The surface this nanobody covers on RelE, an mRNA-degrading toxin from Hydrogenothermaceae, consists of an N-terminal strand, two helical stretches and a loop. Aromatic and aliphatic side chains sit there among several glutamates.

Target: MEIEYSQHFWEQLKERVKSSPVELTIEIIEDTIKNPDFIVEDRKPCREGRVKKIQGRCLKVVVEKEFNKLKVITIFWDRTLRRRGLCK

Starting nanobody: QVQLQESGGGLVQAGGSLRLSCAASGRTDSLYAMGWFRQAPGKEREFVATVFVFLNNTVYADFVKGRFTLSRDNAKNMVYLQMNSLKPEDTAVYYCGAGDIGSSINFRKEADYWGQGTQVTVSS

Folding the sequences together gives this model.
């Protein structure tokens, strides 16, 4: 499975690091993609949110599954999952 | 457009050290990463190391482990690859590569911009 990072992902990452509650690294992002704690559905059926619990928060990386590749679309700290108590 | 210029290659004995430099010029403000790949004769080009511009976070290939250090001079758009404890199997052409924020690529396999390459030869 080949992994591609979209333009939108890099733009979002650049903004998220400015005020991130936890230091973000490429290793954390890759671990979230490859070894998520859980997966949530996305509005688009070819996409899913891969979630990692980090220091009481949920890092979500949205990926789009394509034939023989995974396209990384965006990244953010999901506050809805946290309010629901799913990030502990 | 971004231009990359490598320097610092050469011949060194096994166990020795070498420092590669890569200078980026042009529209460098759109780069998310700068790094190094290498290609030995008859082999595919392989990832060595990259640093992520706005993360200041470096990733190394597994074979590098402790022997090479990638560093970045943000003010000059320069990256340096310090190579220590060199082995004959490190002999290759080393290419500087850079990733553009506006592109979709796998940064471990591809780059949007490439330098011409610099030869590193490690003799036994």
């Amino acid at each position: 499975m080949e992994i591609e990072y979209s333009q939108h992902f890099w733009e979002q990452l650049k903004e998220r690091v400015k005020s991130s509650p936890v230091e973000l690294t490429i290793e954390i992002i890759e671990d979230t993609i490859k070894n998520p704690d859980f997966i949530v559905e996305d509005r688009k059926p070819c996409r899913e949110g891969r979630v990692k619990k980090i220091q009481g928060r949920c890092l979500k990386v949205v990926v789009e599954k394509e034939f023989n590749k995974l396209k990384v679309i965006t990244i953010f700290w999901d506050r809805t999952l946290r309010r629901r108590g799913l990030c502990k | 457009q971004v231009q990359l210029q490598e320097s610092g290659g050469g011949l060194v004995q096994a166990g020795g050290s070498l420092r590669l430099s890569c200078a980026a010029s042009g529209r460098t403000d759109s780069l998310y990463a700068m790094g190094w790949f290498r290609q030995a004769p008859g082999k595919e080009r392989e990832f060595v190391a990259t640093v992520f511009v706005f993360l200041n976070n470096t990733v190394y290939a597994d074979f590098v482990k402790g022997r090479f250090t990638l560093s970045r001079d943000n003010a000059k758009n320069m990256v340096y690859l310090q190579m220590n404890s060199l082995k004959p199997e490190d002999t290759a052409v080393y290419y500087c590569g850079a990733g553009d924020i506006g592109s979709s690529i796998n940064f471990r396999k591809e780059a949007d911009y490439w330098g011409q390459g610099t030869q590193v030869t490690v003799s036994s």

Residues are numbered sequentially along each chain, not by an antibody scheme. All structures and binding outcomes here are computational estimates, and none has been measured.

At the start, the binder's CDR1 touches target Trp10, CDR2 lies against the helices and the loop at Leu24 and Thr25, and CDR3 runs along the strand and reaches Glu30. Each design is built on, and compared with, the baseline, meaning the best sequence so far.

We begin with Phe54Tyr/Ile101Pro. Predicted outcome: a gain of affinity. In CDR2, Tyr54 keeps the contact with target Lys14 and adds Trp10. In CDR3, Pro101 stays on Trp10 and trades Glu11 for Gln7. Extra aromatic packing or a stiffer loop could be responsible, and both mutations enter the baseline.

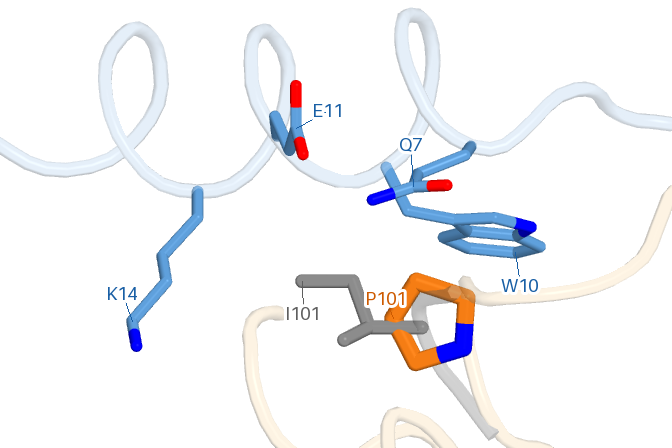
Ile101Pro beside target Gln7, Trp10, Glu11 and Lys14, with the old side chain gray, the new one orange and target residues blue. The close-ups each come from a single predicted structure, whose polar contacts are dashed; the description keeps to bonds found in a majority of the models.

Ser104Glu/Arg108His probably impairs binding severely. Ser104 only grazes the target, whereas Glu104 pairs with Lys71 but also approaches the like-charged Glu4. His108 hydrogen-bonds to target Glu30 in place of arginine's salt bridge. Repulsion and the lost charge pair may both contribute.

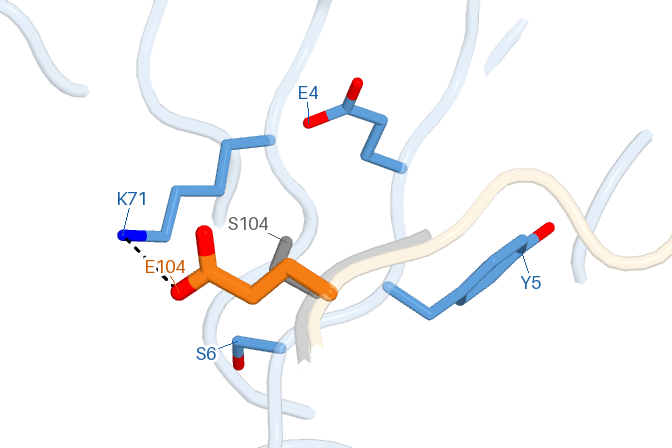
Ser104Glu with target Glu4, Tyr5, Ser6 and Lys71.

With Phe52Leu/Ile105Thr, predicted affinity rises. Leu52 keeps target Ile26 but gives up Trp10. Thr105 preserves the backbone hydrogen bond to Tyr5 and adds packing on Glu4, perhaps suiting this polar strand better than isoleucine. Some contacts disappear elsewhere, including binder Asn57's bond to Glu27, so the explanation is incomplete. This becomes the baseline.

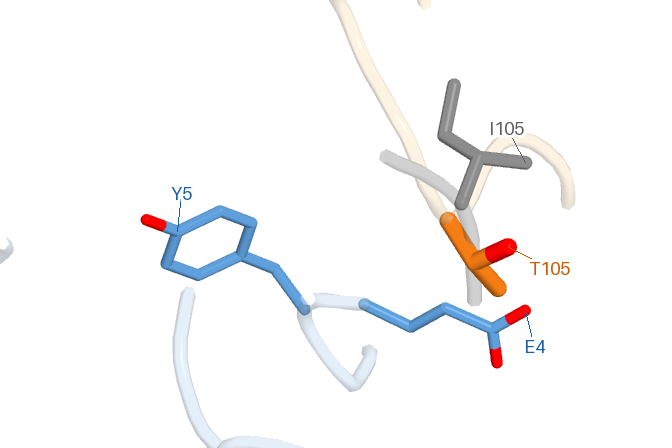
Ile105Thr with target Glu4 and Tyr5.

Modelling estimates that Pro101Met/Lys109His diminishes binding. Methionine touches target Trp10 as proline does, but His109 has no lasting contact, where lysine forms a salt bridge with Glu2. Losing that charge is a plausible cause, though CDR3 also gives up proline's rigidity.

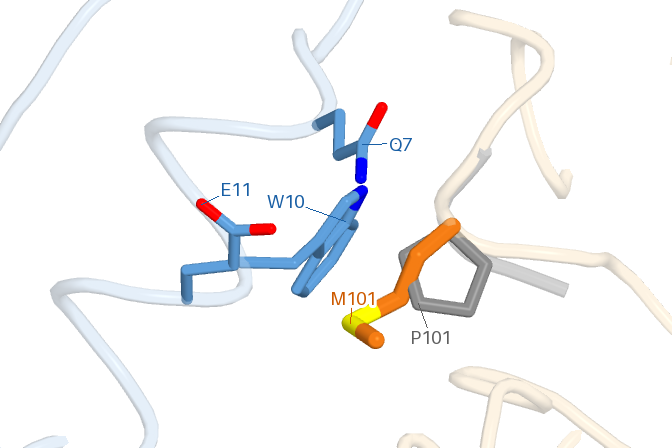
Pro101Met with target Gln7, Trp10 and Glu11.

Incorporating Leu52Pro/Tyr54Phe/Thr105Ile is expected to reduce affinity sharply. No reliable bound arrangement emerges, so there are no new contacts to read. Two mutations restore starting residues, which casts suspicion on Pro52: it replaces a leucine resting on target Ile26 and may distort CDR2.

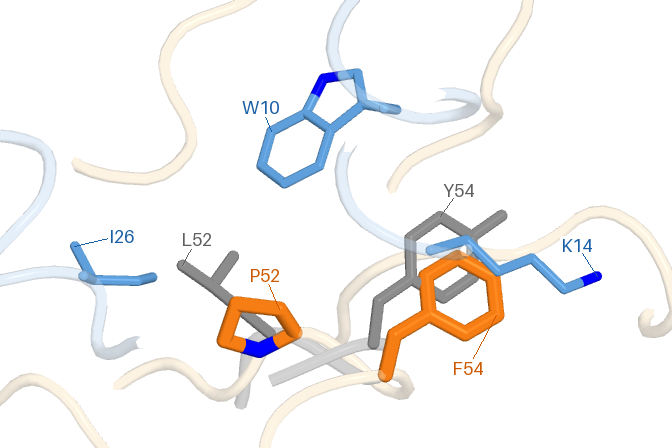
Tyr54Phe and Leu52Pro with target Trp10, Lys14 and Ile26.

Introduced into the binder, Tyr32Ser/Thr105Asp leaves predicted affinity badly compromised. The smaller Ser32 still touches target Trp10. Asp105 retains the backbone bond to Tyr5 and gains a salt bridge with Lys71, but sits close to Glu4. As at position 104, an acid may cost more here than its new partner repays.

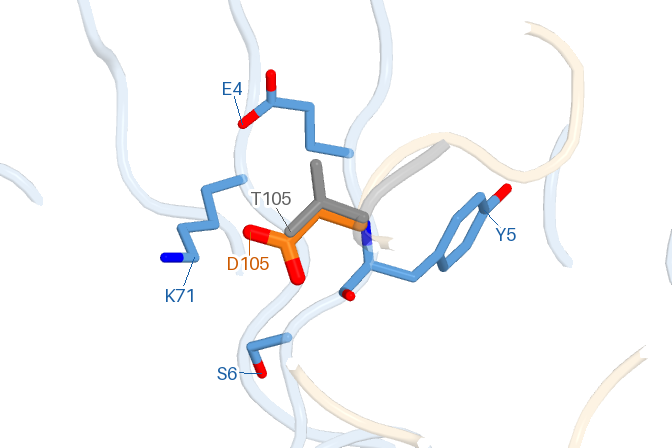
Thr105Asp with target Glu4, Tyr5, Ser6 and Lys71.

For Leu55Gly/Thr58Val/Asn106Gly, the prediction is a large loss of affinity, and the binder cannot be placed with confidence. In the baseline, Leu55 nestles among target Leu13, Leu24, Thr25, Ile26 and Ile29, Asn106 hydrogen-bonds to Glu2, and Thr58 merely brushes Glu27. Removing leucine's hydrophobic bulk seems the likeliest cause, although two glycines could also loosen the loops.

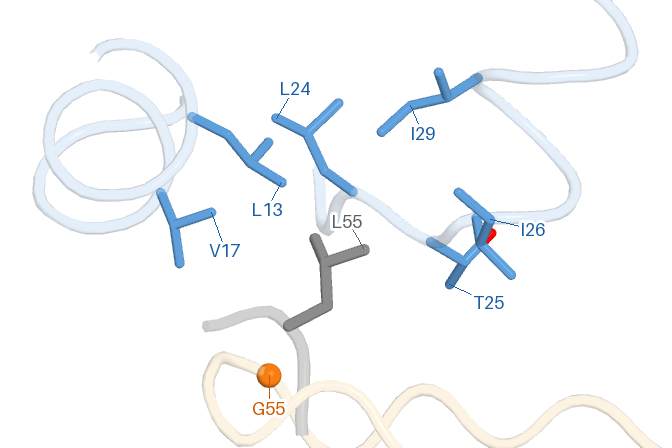
Leu55Gly, laid onto the baseline's pose, with target Leu13, Val17, Leu24, Thr25, Ile26 and Ile29.

Tyr54Phe/Gly102Ser/Phe107Trp probably weakens binding. Phe54 keeps the tyrosine's partners, position 102 still only skims target Gln7, and Trp107 meets Tyr5, Trp10 and Ile26 just as phenylalanine does. Binder Thr105 slips off Glu4, so the larger ring may displace CDR3, but the contacts give no clear answer.

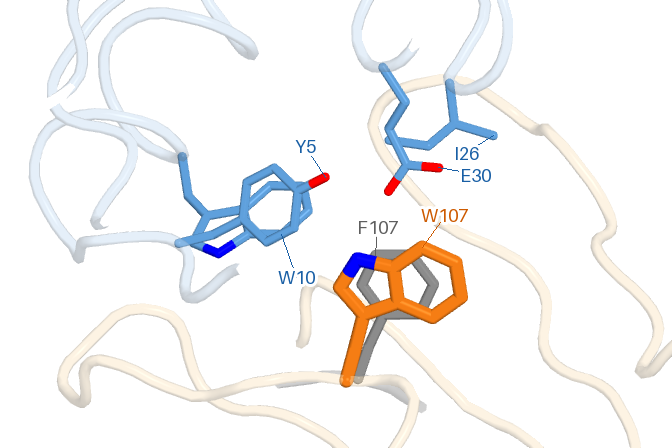
Phe107Trp with target Tyr5, Trp10, Ile26 and Glu30.

When the binder carries Tyr32Asn/Asn57Gln/Thr105Ser, its computed affinity rises. Asn32 stays on target Trp10, and Ser105 keeps the backbone bond to Tyr5 while releasing Glu4. Gln57, one carbon longer than asparagine, retains the packing on Thr25 and Ile26 and the bond to Ile26's backbone, and it restores the hydrogen bond to Glu27. All three are carried forward.

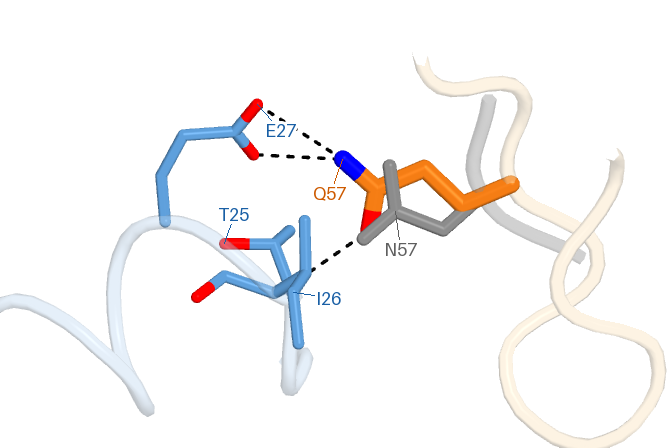
Asn57Gln with target Thr25, Ile26 and Glu27.

The estimate for Asn32Tyr/Ser105Thr is essentially unchanged binding. The contacts with target Trp10 and Tyr5 persist, and the baseline stays. Since this undoes two of the previous three mutations at no clear cost, Gln57 is the likely source of that gain.

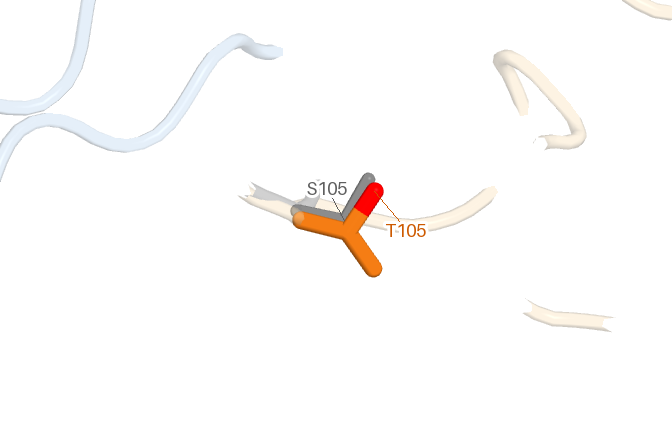
Ser105Thr, with no target residue near enough to be drawn.

Incorporating Phe107Leu/Arg108Tyr should, by prediction, greatly reduce affinity. Leu107 still reaches target Tyr5, Trp10 and Ile26, but lacks a flat ring to lay against them. Tyr108 offers Glu30 a neutral hydrogen bond instead of a salt bridge. Keeping the same partners need not preserve the quality of an interaction.

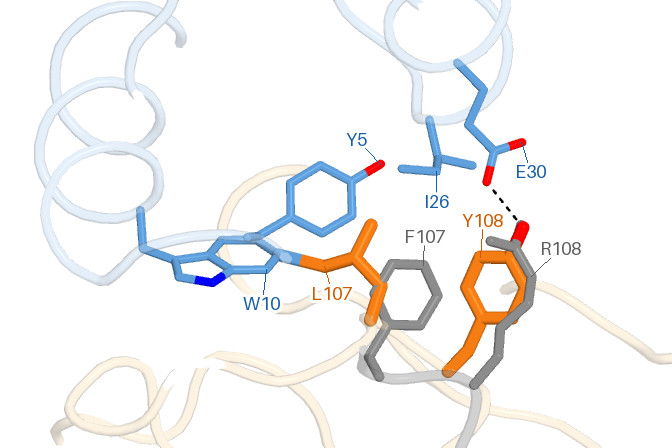
Phe107Leu and Arg108Tyr with target Tyr5, Trp10, Ile26 and Glu30.

Phe107Ile/Arg108Lys gives a modelled affinity that is much lower. Lys108 maintains the salt bridge to target Glu30, while Ile107 holds only Trp10, losing Tyr5 and Ile26. This points toward the missing ring, though lysine may also be an imperfect substitute for arginine's broad guanidinium group.

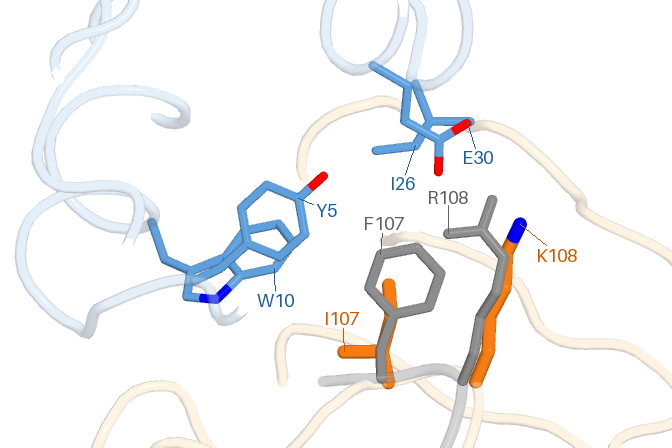
Phe107Ile and Arg108Lys with target Tyr5, Trp10, Ile26 and Glu30.

Next is Tyr54Phe/Gln57Lys. Predicted outcome: a steep loss of affinity. Phe54 still lies on target Trp10 and Lys14. Lys57 forms a salt bridge with Glu23, abandoning Thr25, Ile26 and Glu27. One charge pair apparently cannot replace the amide's network of packing and hydrogen bonds, although losing the tyrosine hydroxyl may also matter.

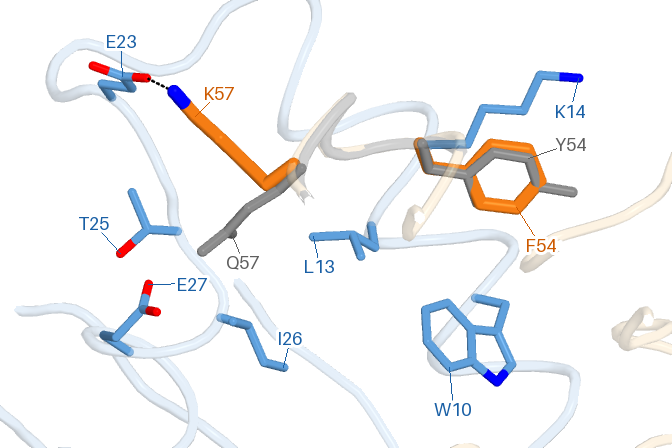
Tyr54Phe and Gln57Lys with target Trp10, Leu13, Lys14, Glu23, Thr25, Ile26 and Glu27.

Asn32Tyr/Ser104Met/Arg108Asp probably impairs binding heavily. Tyr32 keeps target Trp10, Met104 turns glancing contacts into packing on Glu4, Tyr5, Ser6 and Lys71, and binder Ser105 gains hydrogen bonds. Asp108, however, loses Glu30 and finds no stable partner. Reversing the charge facing that glutamate plausibly outweighs the additions.

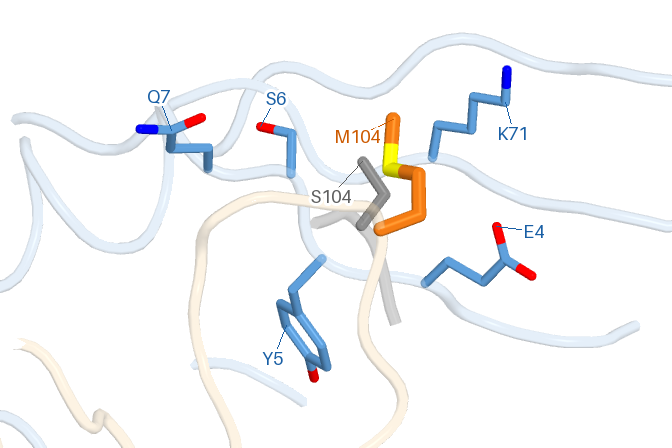
Ser104Met with target Glu4, Tyr5, Ser6, Gln7 and Lys71.

With Tyr54His/Gly102Ala/Arg108Trp, predicted affinity falls a long way, and no trustworthy complex is obtained. Tryptophan cannot supply arginine's charge to target Glu30, histidine offers Trp10 and Lys14 a smaller ring, and alanine may restrict the CDR3 backbone near Gln7. Their separate effects are unknown.

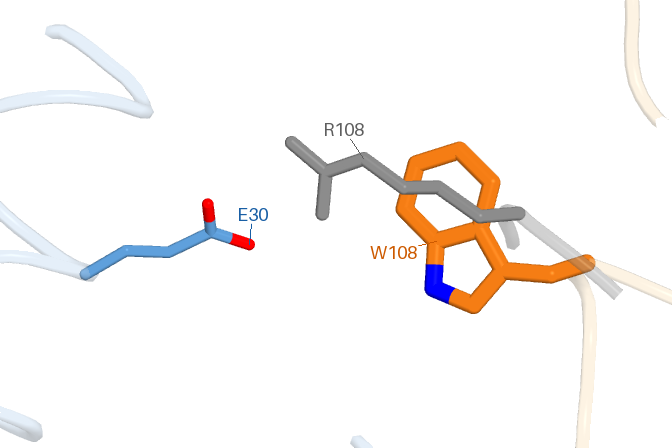
Arg108Trp, laid onto the baseline's pose, with target Glu30.

Modelling estimates that Thr58Ala/Ser103Gly/Ser105Thr boosts binding. Position 58 has no persistent target contact before or after, and Gly103 drops a faint one with Tyr5. Thr105 keeps its backbone bond to Tyr5 and packs on Glu4 again. Threonine brought no clear gain when paired with Asn32Tyr, so altered loop shape may contribute, but the contacts do not settle it. All three mutations are kept.

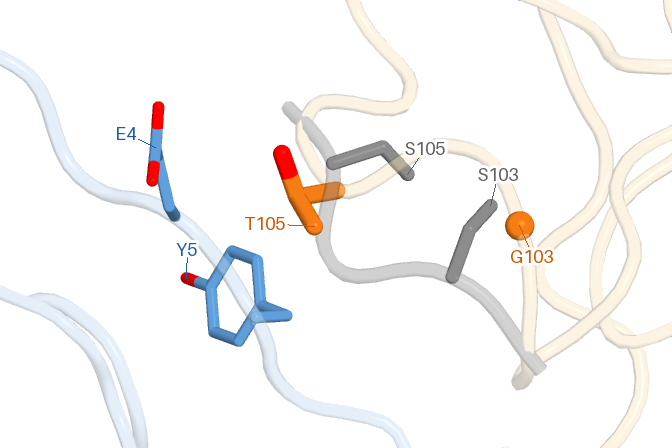
Ser105Thr and Ser103Gly with target Glu4 and Tyr5.

That design is the best overall, with a confidently modelled interface and predicted binding far better than the starting nanobody's. It carries Tyr32Asn/Phe52Leu/Phe54Tyr/Asn57Gln/Thr58Ala/Ile101Pro/Ser103Gly/Ile105Thr.

Final nanobody: QVQLQESGGGLVQAGGSLRLSCAASGRTDSLNAMGWFRQAPGKEREFVATVLVYLNQAVYADFVKGRFTLSRDNAKNMVYLQMNSLKPEDTAVYYCGAGDPGGSTNFRKEADYWGQGTQVTVSS

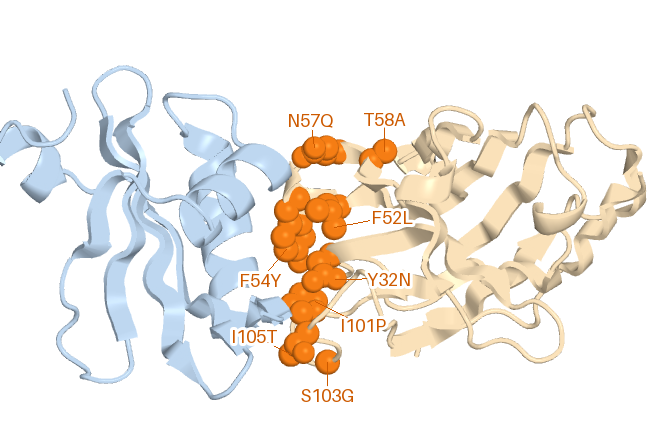
The whole final complex, with the target pale blue, the binder pale orange and side chains that differ from the start as orange spheres.

Because the mutations came in groups, the preferences at single positions are inferences. The predictions favor a hydrophobic core around target Trp10 and Ile26, with phenylalanine at binder position 107, leucines at 52 and 55, tyrosine at 54 and proline at 101. Position 32 accommodates asparagine or tyrosine.

Around that core, they favor polar partners for the target's glutamates: Gln57 bridging Glu27 and the Ile26 backbone, Arg108 facing Glu30, and Asn106 and Lys109 at Glu2. Threonine or serine suits position 105, whose backbone pairs with target Tyr5.

The predictions argue against acids at binder positions 104 and 105, near target Glu4, and against proline at 52, glycine at 55 or lysine at 57. They also favor leaving Phe107 and Arg108 in place, since every design that replaces either is expected to bind less well.